A protein surface that mixes aromatic rings and prolines with charged side chains poses a double problem: a binder must cover the nonpolar patches without stranding the charges beside them. The target here, a cyclic-phosphate processing receiver domain-containing protein from Actinomycetes, presented such a surface on its helices.

Target sequence: MMVSVLTVLVDDLRSFTDGRAALVARTSADAVTLLGRHRHDHIDELWLDHDLGGTDTIWPVVTLLEQAAFDGTPFDIGAVLIHSANPPGAIRLNQTLRRWGYRVRAVPGSPAVGYR

Starting minibinder, 94 residues: MIIYGIDLDDFPEEEREIVKKAKKFYEALMKMMKDGYKDYLKYARKENPGLSEEELKEMVEKELKEEFKHRMSPFNLSDEMVEKFWNNVLKYIR

Folding the sequences together gives this model.
């Protein structure tokens, strides 16, 4: 049986430029909604940027993941990939999500994510 | 060290379970923010060499406060209550 890959990208401006399929959320509010729809799905990759335009940040998404883990039922995520140009934000995301048991990788400056 | 500044007796009984859960979470959050505070301040200082130490702390603490408000939002506490929790975090991380 083939298992389809579910990739979610949360980034206010950028998208994957390498042709991979992904569900994209451009704001923290849209990302929370999108993740809620996939609450019982396996998410292979969740790509996070810290700054989402204006005063919007990734922290509502982190809160969703954190609260689920705190409640004892974390999201089923293969890997969380942090591709932020904000090093202190990326460090805090990494530390926070790892504390709750998520598998986290930093991918700053990944060529797979860009403007177009 | 965890600083507990919230008295459950100040809440109606029906709200106390939510406040208890928020308290447990808040205590974990305080520890995480204390552990990260020095590193965030170090980076802010590197990126803003013209700011005084006071200005750097204010900038970092403002950003951490917004982070705190987002992370506490699932508990649907009043703004006044979230402010009380934050003031205790600030005492702890400084």

All structures and binding effects described here, however plausible, were predicted rather than measured.

The first step, Pro74→Tyr, altered a residue of binder helix 2 that rested against the target's Thr63 and Gln67. The variant underperformed the starting design in silico. It yielded no reliable pose, and the large ring may have been hard to accommodate.

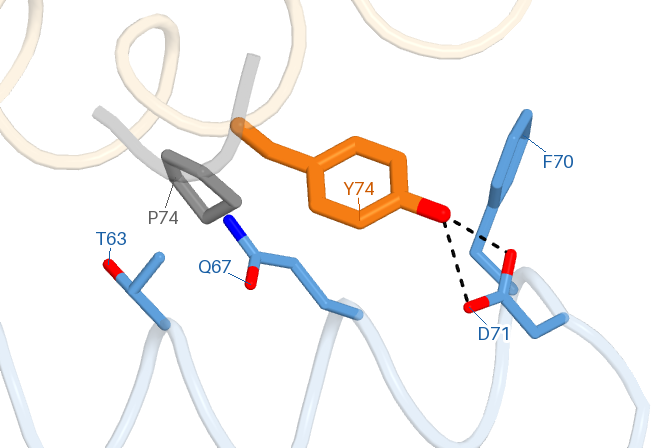
Pro74→Tyr, with the old side chain gray, the new one orange, and target Thr63, Gln67, Phe70 and Asp71 blue. In every panel, a dashed line is a polar contact in that particular model; the description keeps to bonds found in a majority of the models.

Tyr40→Leu changed a helix 1 residue lying against target Pro88 and Arg92. This replacement outperformed the start by a wide computed margin and gave the new working design. Leucine kept both contacts, and binder Asp39 gained a hydrogen bond to target Gln95, suggesting that a smaller aliphatic group let the helix settle better.

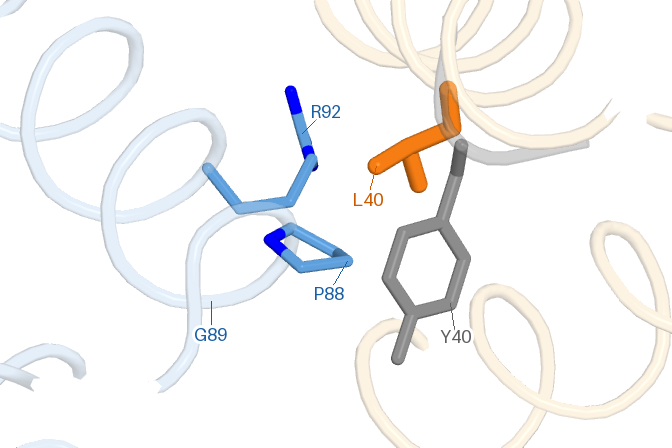
Tyr40→Leu beside target Pro88, Gly89 and Arg92.

Asp39→Ile replaced that partner of target Gln95. In silico, the variant badly underperformed the working design. No dependable pose emerged, so the loss of the hydrogen-bonding group was only a possible cause.

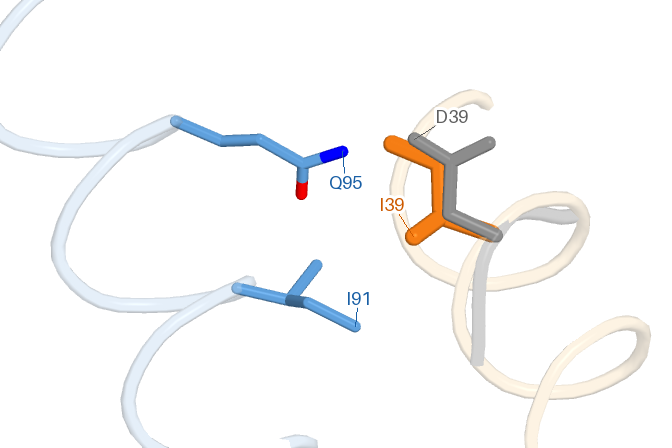
Asp39→Ile, laid onto the earlier pose, near target Ile91 and Gln95.

Arg71→Met altered a helix 2 residue that touched target Trp59, hydrogen-bonded to Thr96 and formed a salt bridge with Glu66, while lying near the like-charged Arg92. It underperformed severely in the calculations and could not be placed with confidence. Methionine offers nonpolar bulk but presumably could not satisfy the target's carboxylate.

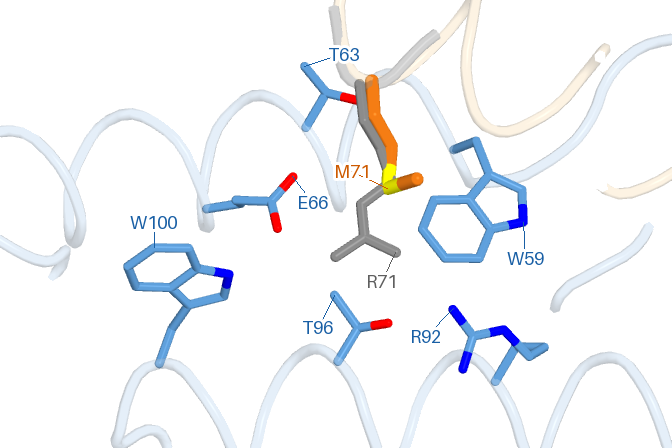
Arg71→Met, superimposed on the earlier pose, among target Trp59, Glu66, Arg92 and Thr96.

Ile18→Thr, in helix 1, involved a residue with no lasting target contact. The variant underperformed in silico. Threonine made no steady contact either, but binder Arg71 lost its hold on target Thr96, while binder Phe75 met target Gln67. The effect was probably indirect.

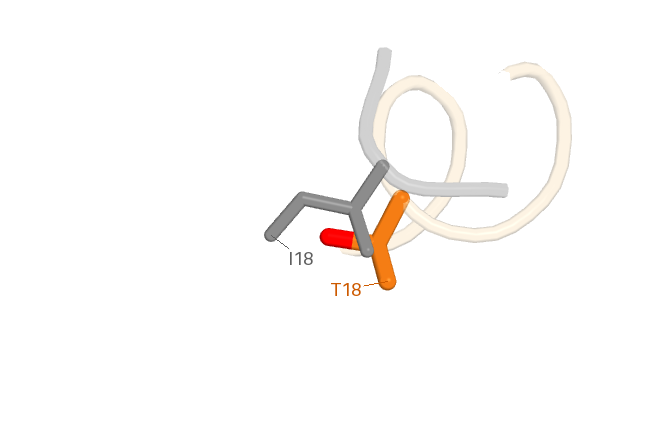
Ile18→Thr, with no target residue close enough to draw.

Gly36→Gln added a side chain where helix 1 only grazed target Arg92 and Gln95. The computed result was that it underperformed. Glutamine lay against both residues and hydrogen-bonded to target Thr96, and contacts formed elsewhere, although binder Leu64 left target Arg92. These gains did not explain the outcome.

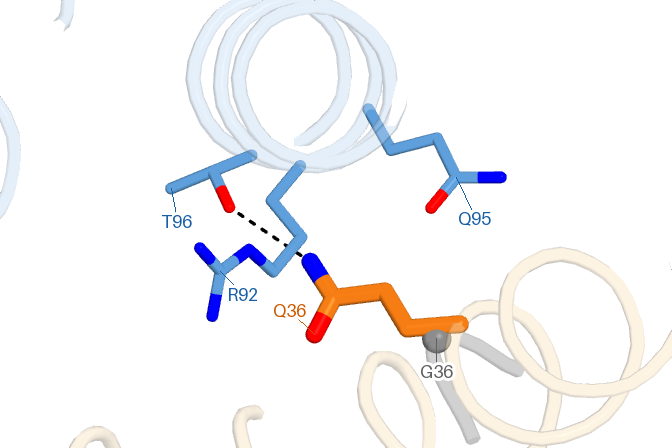
Gly36→Gln facing target Arg92, Gln95 and Thr96.

Gly36→Trp put an indole at the same lightly touching position. It underperformed heavily in silico. Tryptophan contacted target Arg92 and hydrogen-bonded to Gln95, but despite other new contacts, binder Met32, Asp39 and Leu40 lost their respective interactions with target Trp100, Gln95 and Arg92. Together, the two steps suggested that bulk here disturbed neighboring packing.

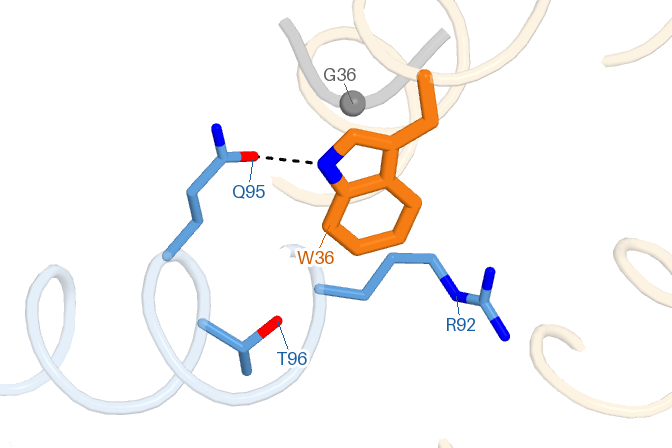
Gly36→Trp facing target Arg92, Gln95 and Thr96.

The next step, Asp39→Ile/His70→Ile, changed both the partner of target Gln95 and a helix 2 histidine resting on target Trp59 and Pro60. The pair far outperformed the working design in silico and was carried forward. Binder Ile39 packed against target Pro88, Ile91 and Arg92, and Ile70 kept the histidine's partners. Binder Met32 gained contact with target Thr96, while binder Leu40, Leu64 and Arg71 gave up interactions. Since Ile39 alone had fared poorly, Ile70 probably made the difference by suiting the nonpolar rings, though whether Ile39 helped in its company remained unresolved.

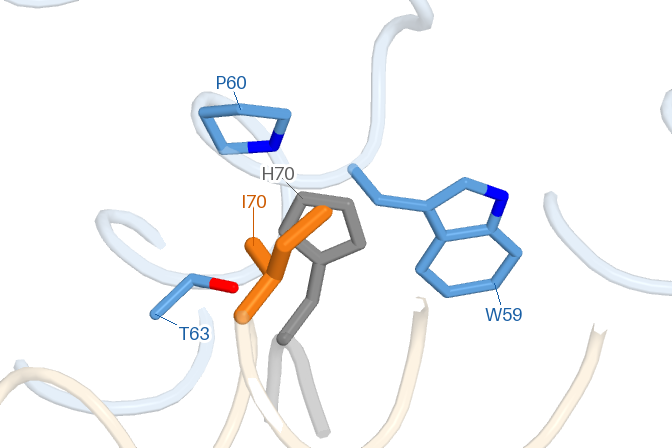
His70→Ile against target Trp59, Pro60 and Thr63.

Phe25→Asn/Phe75→Ile exchanged two rings, the first on helix 1 against target Glu66, Phe70 and Trp100, the second on helix 2 against target Gln67. The variant greatly underperformed in silico, and its pose was uncertain. Lost aromatic packing was a likely cause, but this step could not divide the blame.

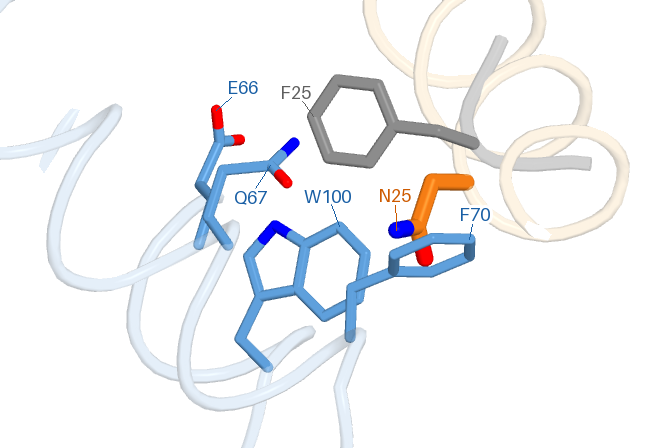
Phe25→Asn, laid onto the earlier pose, near target Glu66, Phe70 and Trp100.

Lys21→Arg concerned a helix 1 residue that touched target Phe70 and formed a salt bridge with target Asp71. Computed performance was essentially unchanged, and lysine stayed. Arginine preserved both interactions, as might be expected of another long cation.

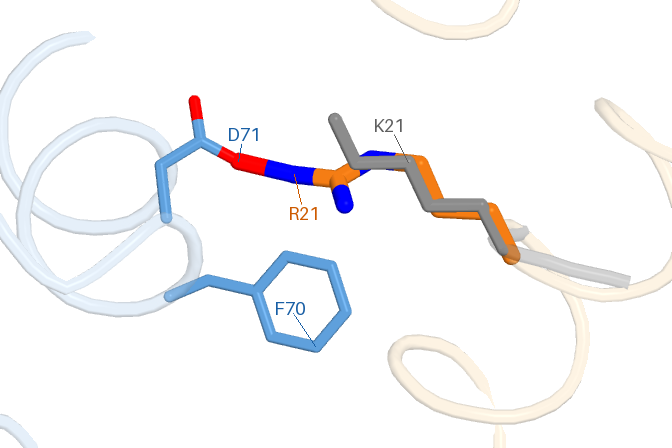
Lys21→Arg beside target Phe70 and Asp71.

Phe25→Lys changed only the ring lying against target Glu66, Phe70 and Trp100. It underperformed by a large margin in silico, with no trustworthy pose. A flexible cation was apparently a poor substitute among aromatic neighbors, even with a glutamate nearby.

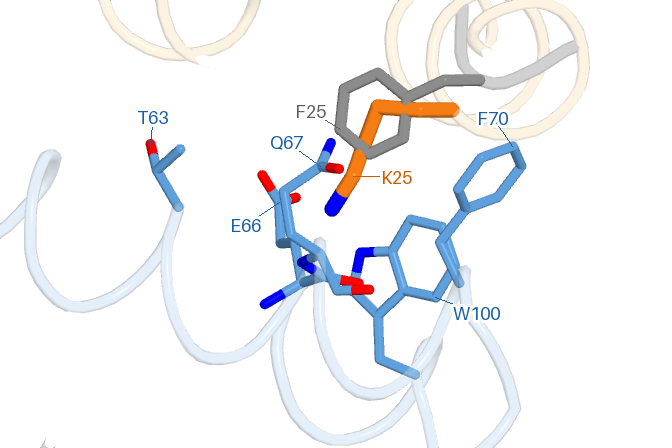
Phe25→Lys, superimposed on the earlier pose, near target Glu66, Phe70 and Trp100.

Ile2→Asn/Tyr43→Glu combined a loop position lacking steady target contact with a helix 1 ring covering target Pro87, Pro88 and Ile91. The pair roughly matched the working design in silico and was not kept. Glutamate retained only the Pro88 contact, and binder Lys31 approached the like-charged target Arg99. The tyrosine's broader coverage therefore seemed dispensable.

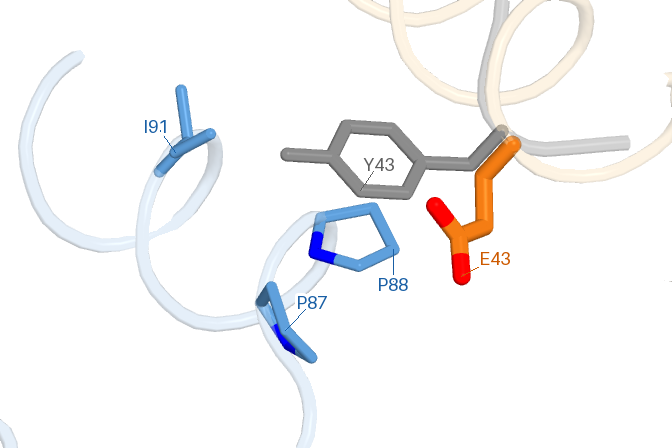
Tyr43→Glu beside target Pro87, Pro88 and Ile91.

Lys24→Leu altered another helix 1 neighbor of target Phe70. The prediction hardly moved, so lysine remained. Leucine touched the same ring, implying that this contact did not need a charge.

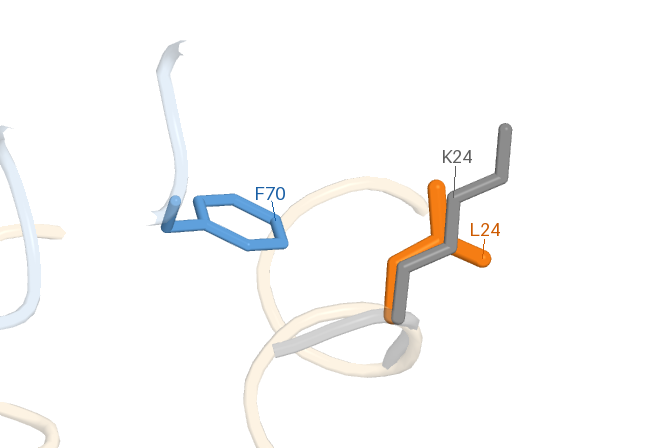
Lys24→Leu next to target Phe70.

In Tyr43→Ile/Ile70→Phe, the binder traded away the ring over target Pro87, Pro88 and Ile91 and acquired one at the position facing target Trp59 and Pro60. This variant underperformed sharply in silico and gave no reliable pose. Phenylalanine may have crowded its site, but neither replacement was tested alone.

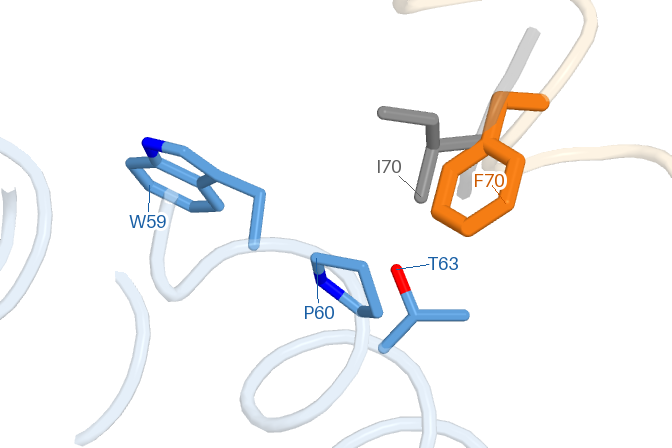
Ile70→Phe near target Trp59, Pro60 and Thr63.

Phe25→His substituted an imidazole for the phenyl group contacting target Glu66, Phe70 and Trp100. In the calculations it greatly underperformed. Histidine reached the same partners, but binder Lys21 lost its salt bridge to target Asp71, and binder Lys24 left target Phe70. As with asparagine and lysine, polarity seemed unwelcome here, even in a flat ring.

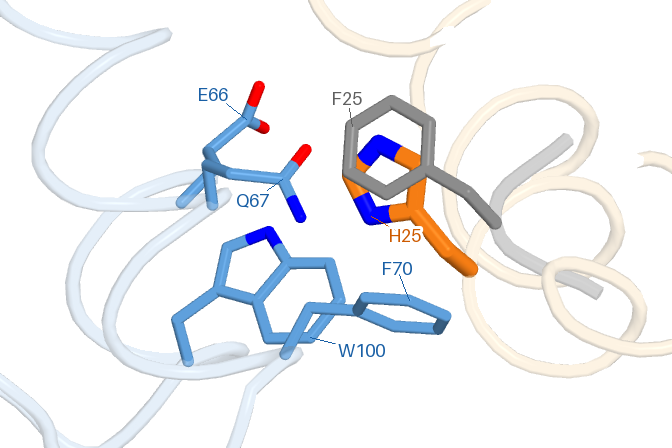
Phe25→His among target Glu66, Gln67, Phe70 and Trp100.

Arg71→His shortened the side chain that lay on target Trp59 and paired with Glu66. It underperformed in silico. Histidine kept the tryptophan contact but exchanged the salt bridge for a hydrogen bond, and new hydrogen bonds from binder Glu67 and the Ile70 backbone evidently did not compensate. With the methionine result, this pointed to a preference for positive charge.

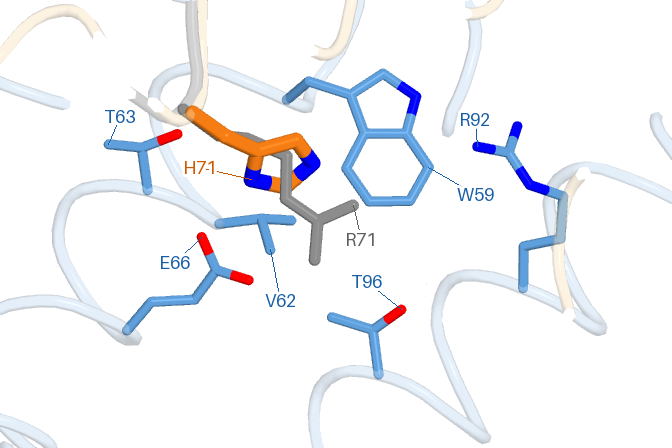
Arg71→His among target Trp59, Thr63, Glu66 and Arg92.

Leu40→Ile moved the branch point of a side chain touching target Arg92. The two isomers performed about equally in silico, and leucine was retained. Isoleucine made the same contact, consistent with a site that accepted either medium aliphatic group.

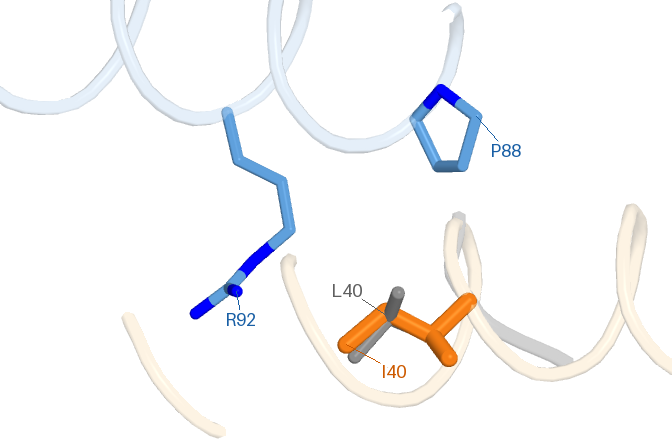
Leu40→Ile beside target Pro88 and Arg92.

Phe75→Tyr added a hydroxyl to the ring against target Gln67. The variant came out about level in the calculations and was set aside. Tyrosine kept the packing and hydrogen-bonded to that glutamine, a gain perhaps offset by the cost of removing water from both groups.

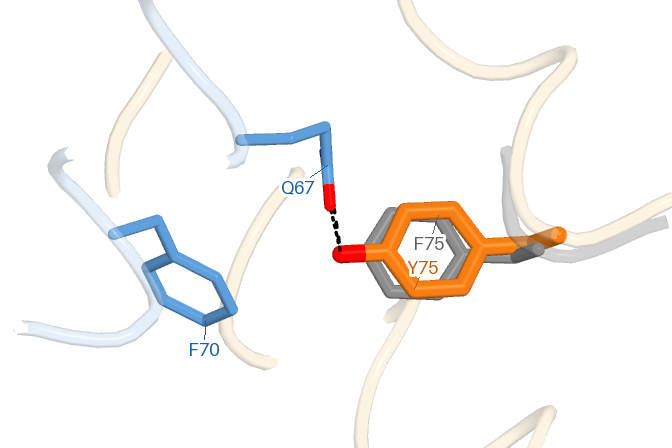
Phe75→Tyr near target Gln67 and Phe70.

Phe85→Leu changed a helix 3 residue with no persistent target contact. It outperformed the working design in silico and was adopted. Leucine likewise stayed off the target, but binder Leu40 regained target Pro88, while binder Lys21 lost its salt bridge and Lys24 its contact with target Phe70. These shifts gave no clear explanation, although repacking within the binder was possible.

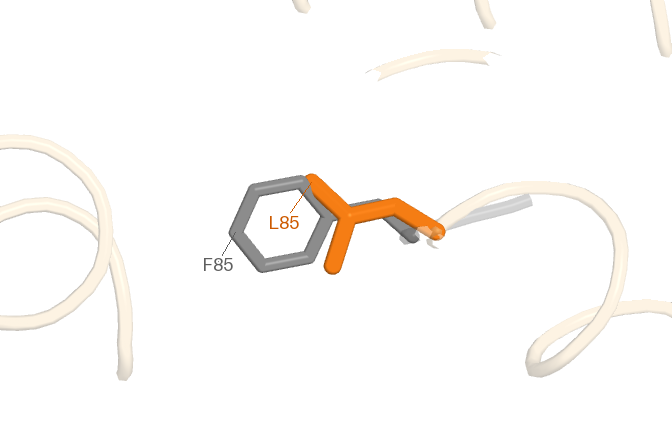
Phe85→Leu, with no target residue close enough to draw.

The best design overall thus carried Asp39→Ile/Tyr40→Leu/His70→Ile/Phe85→Leu. It far outperformed the start in silico, and its interface was predicted with confidence.

Final sequence: MIIYGIDLDDFPEEEREIVKKAKKFYEALMKMMKDGYKILLKYARKENPGLSEEELKEMVEKELKEEFKIRMSPFNLSDEMVEKLWNNVLKYIR

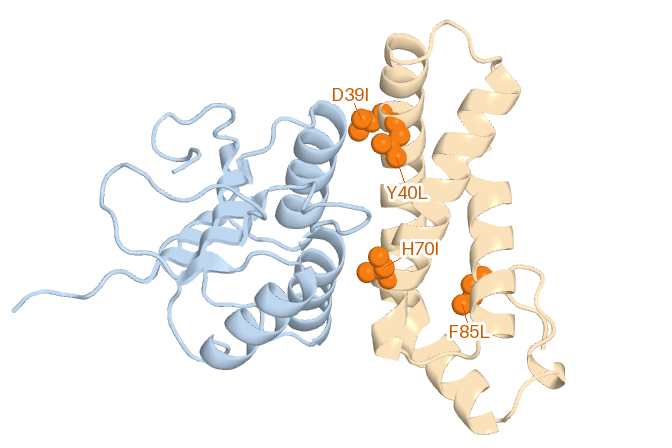
The final complex, with the target pale blue, the binder pale orange, and side chains that differ from the start as orange spheres.

The predictions favored a binder that laid nonpolar groups from two helices over the target's rings and supplied counter-charges beside them. On helix 1, this meant phenylalanine at position 25 against target Phe70 and Trp100, and a medium aliphatic residue at 40 against target Pro88 and Arg92. On helix 2, it meant isoleucine at 70 over target Trp59 and Pro60, arginine at 71 paired with target Glu66, and proline rather than tyrosine at 74. Isoleucine at binder position 39 was favored only alongside Ile70, and leucine was preferred at 85, off the interface. Binder Met32, against target Trp100, and binder Glu67, paired with target Arg92, also belonged to the interface but were never varied.

Binder positions 21, 24, 43 and 75 each tolerated a replacement. The predictions argued against polar residues at 25, bulky replacements for Gly36, threonine at 18 and loss of the charge at 71, and additional hydrogen bonds were no guarantee of better predicted binding.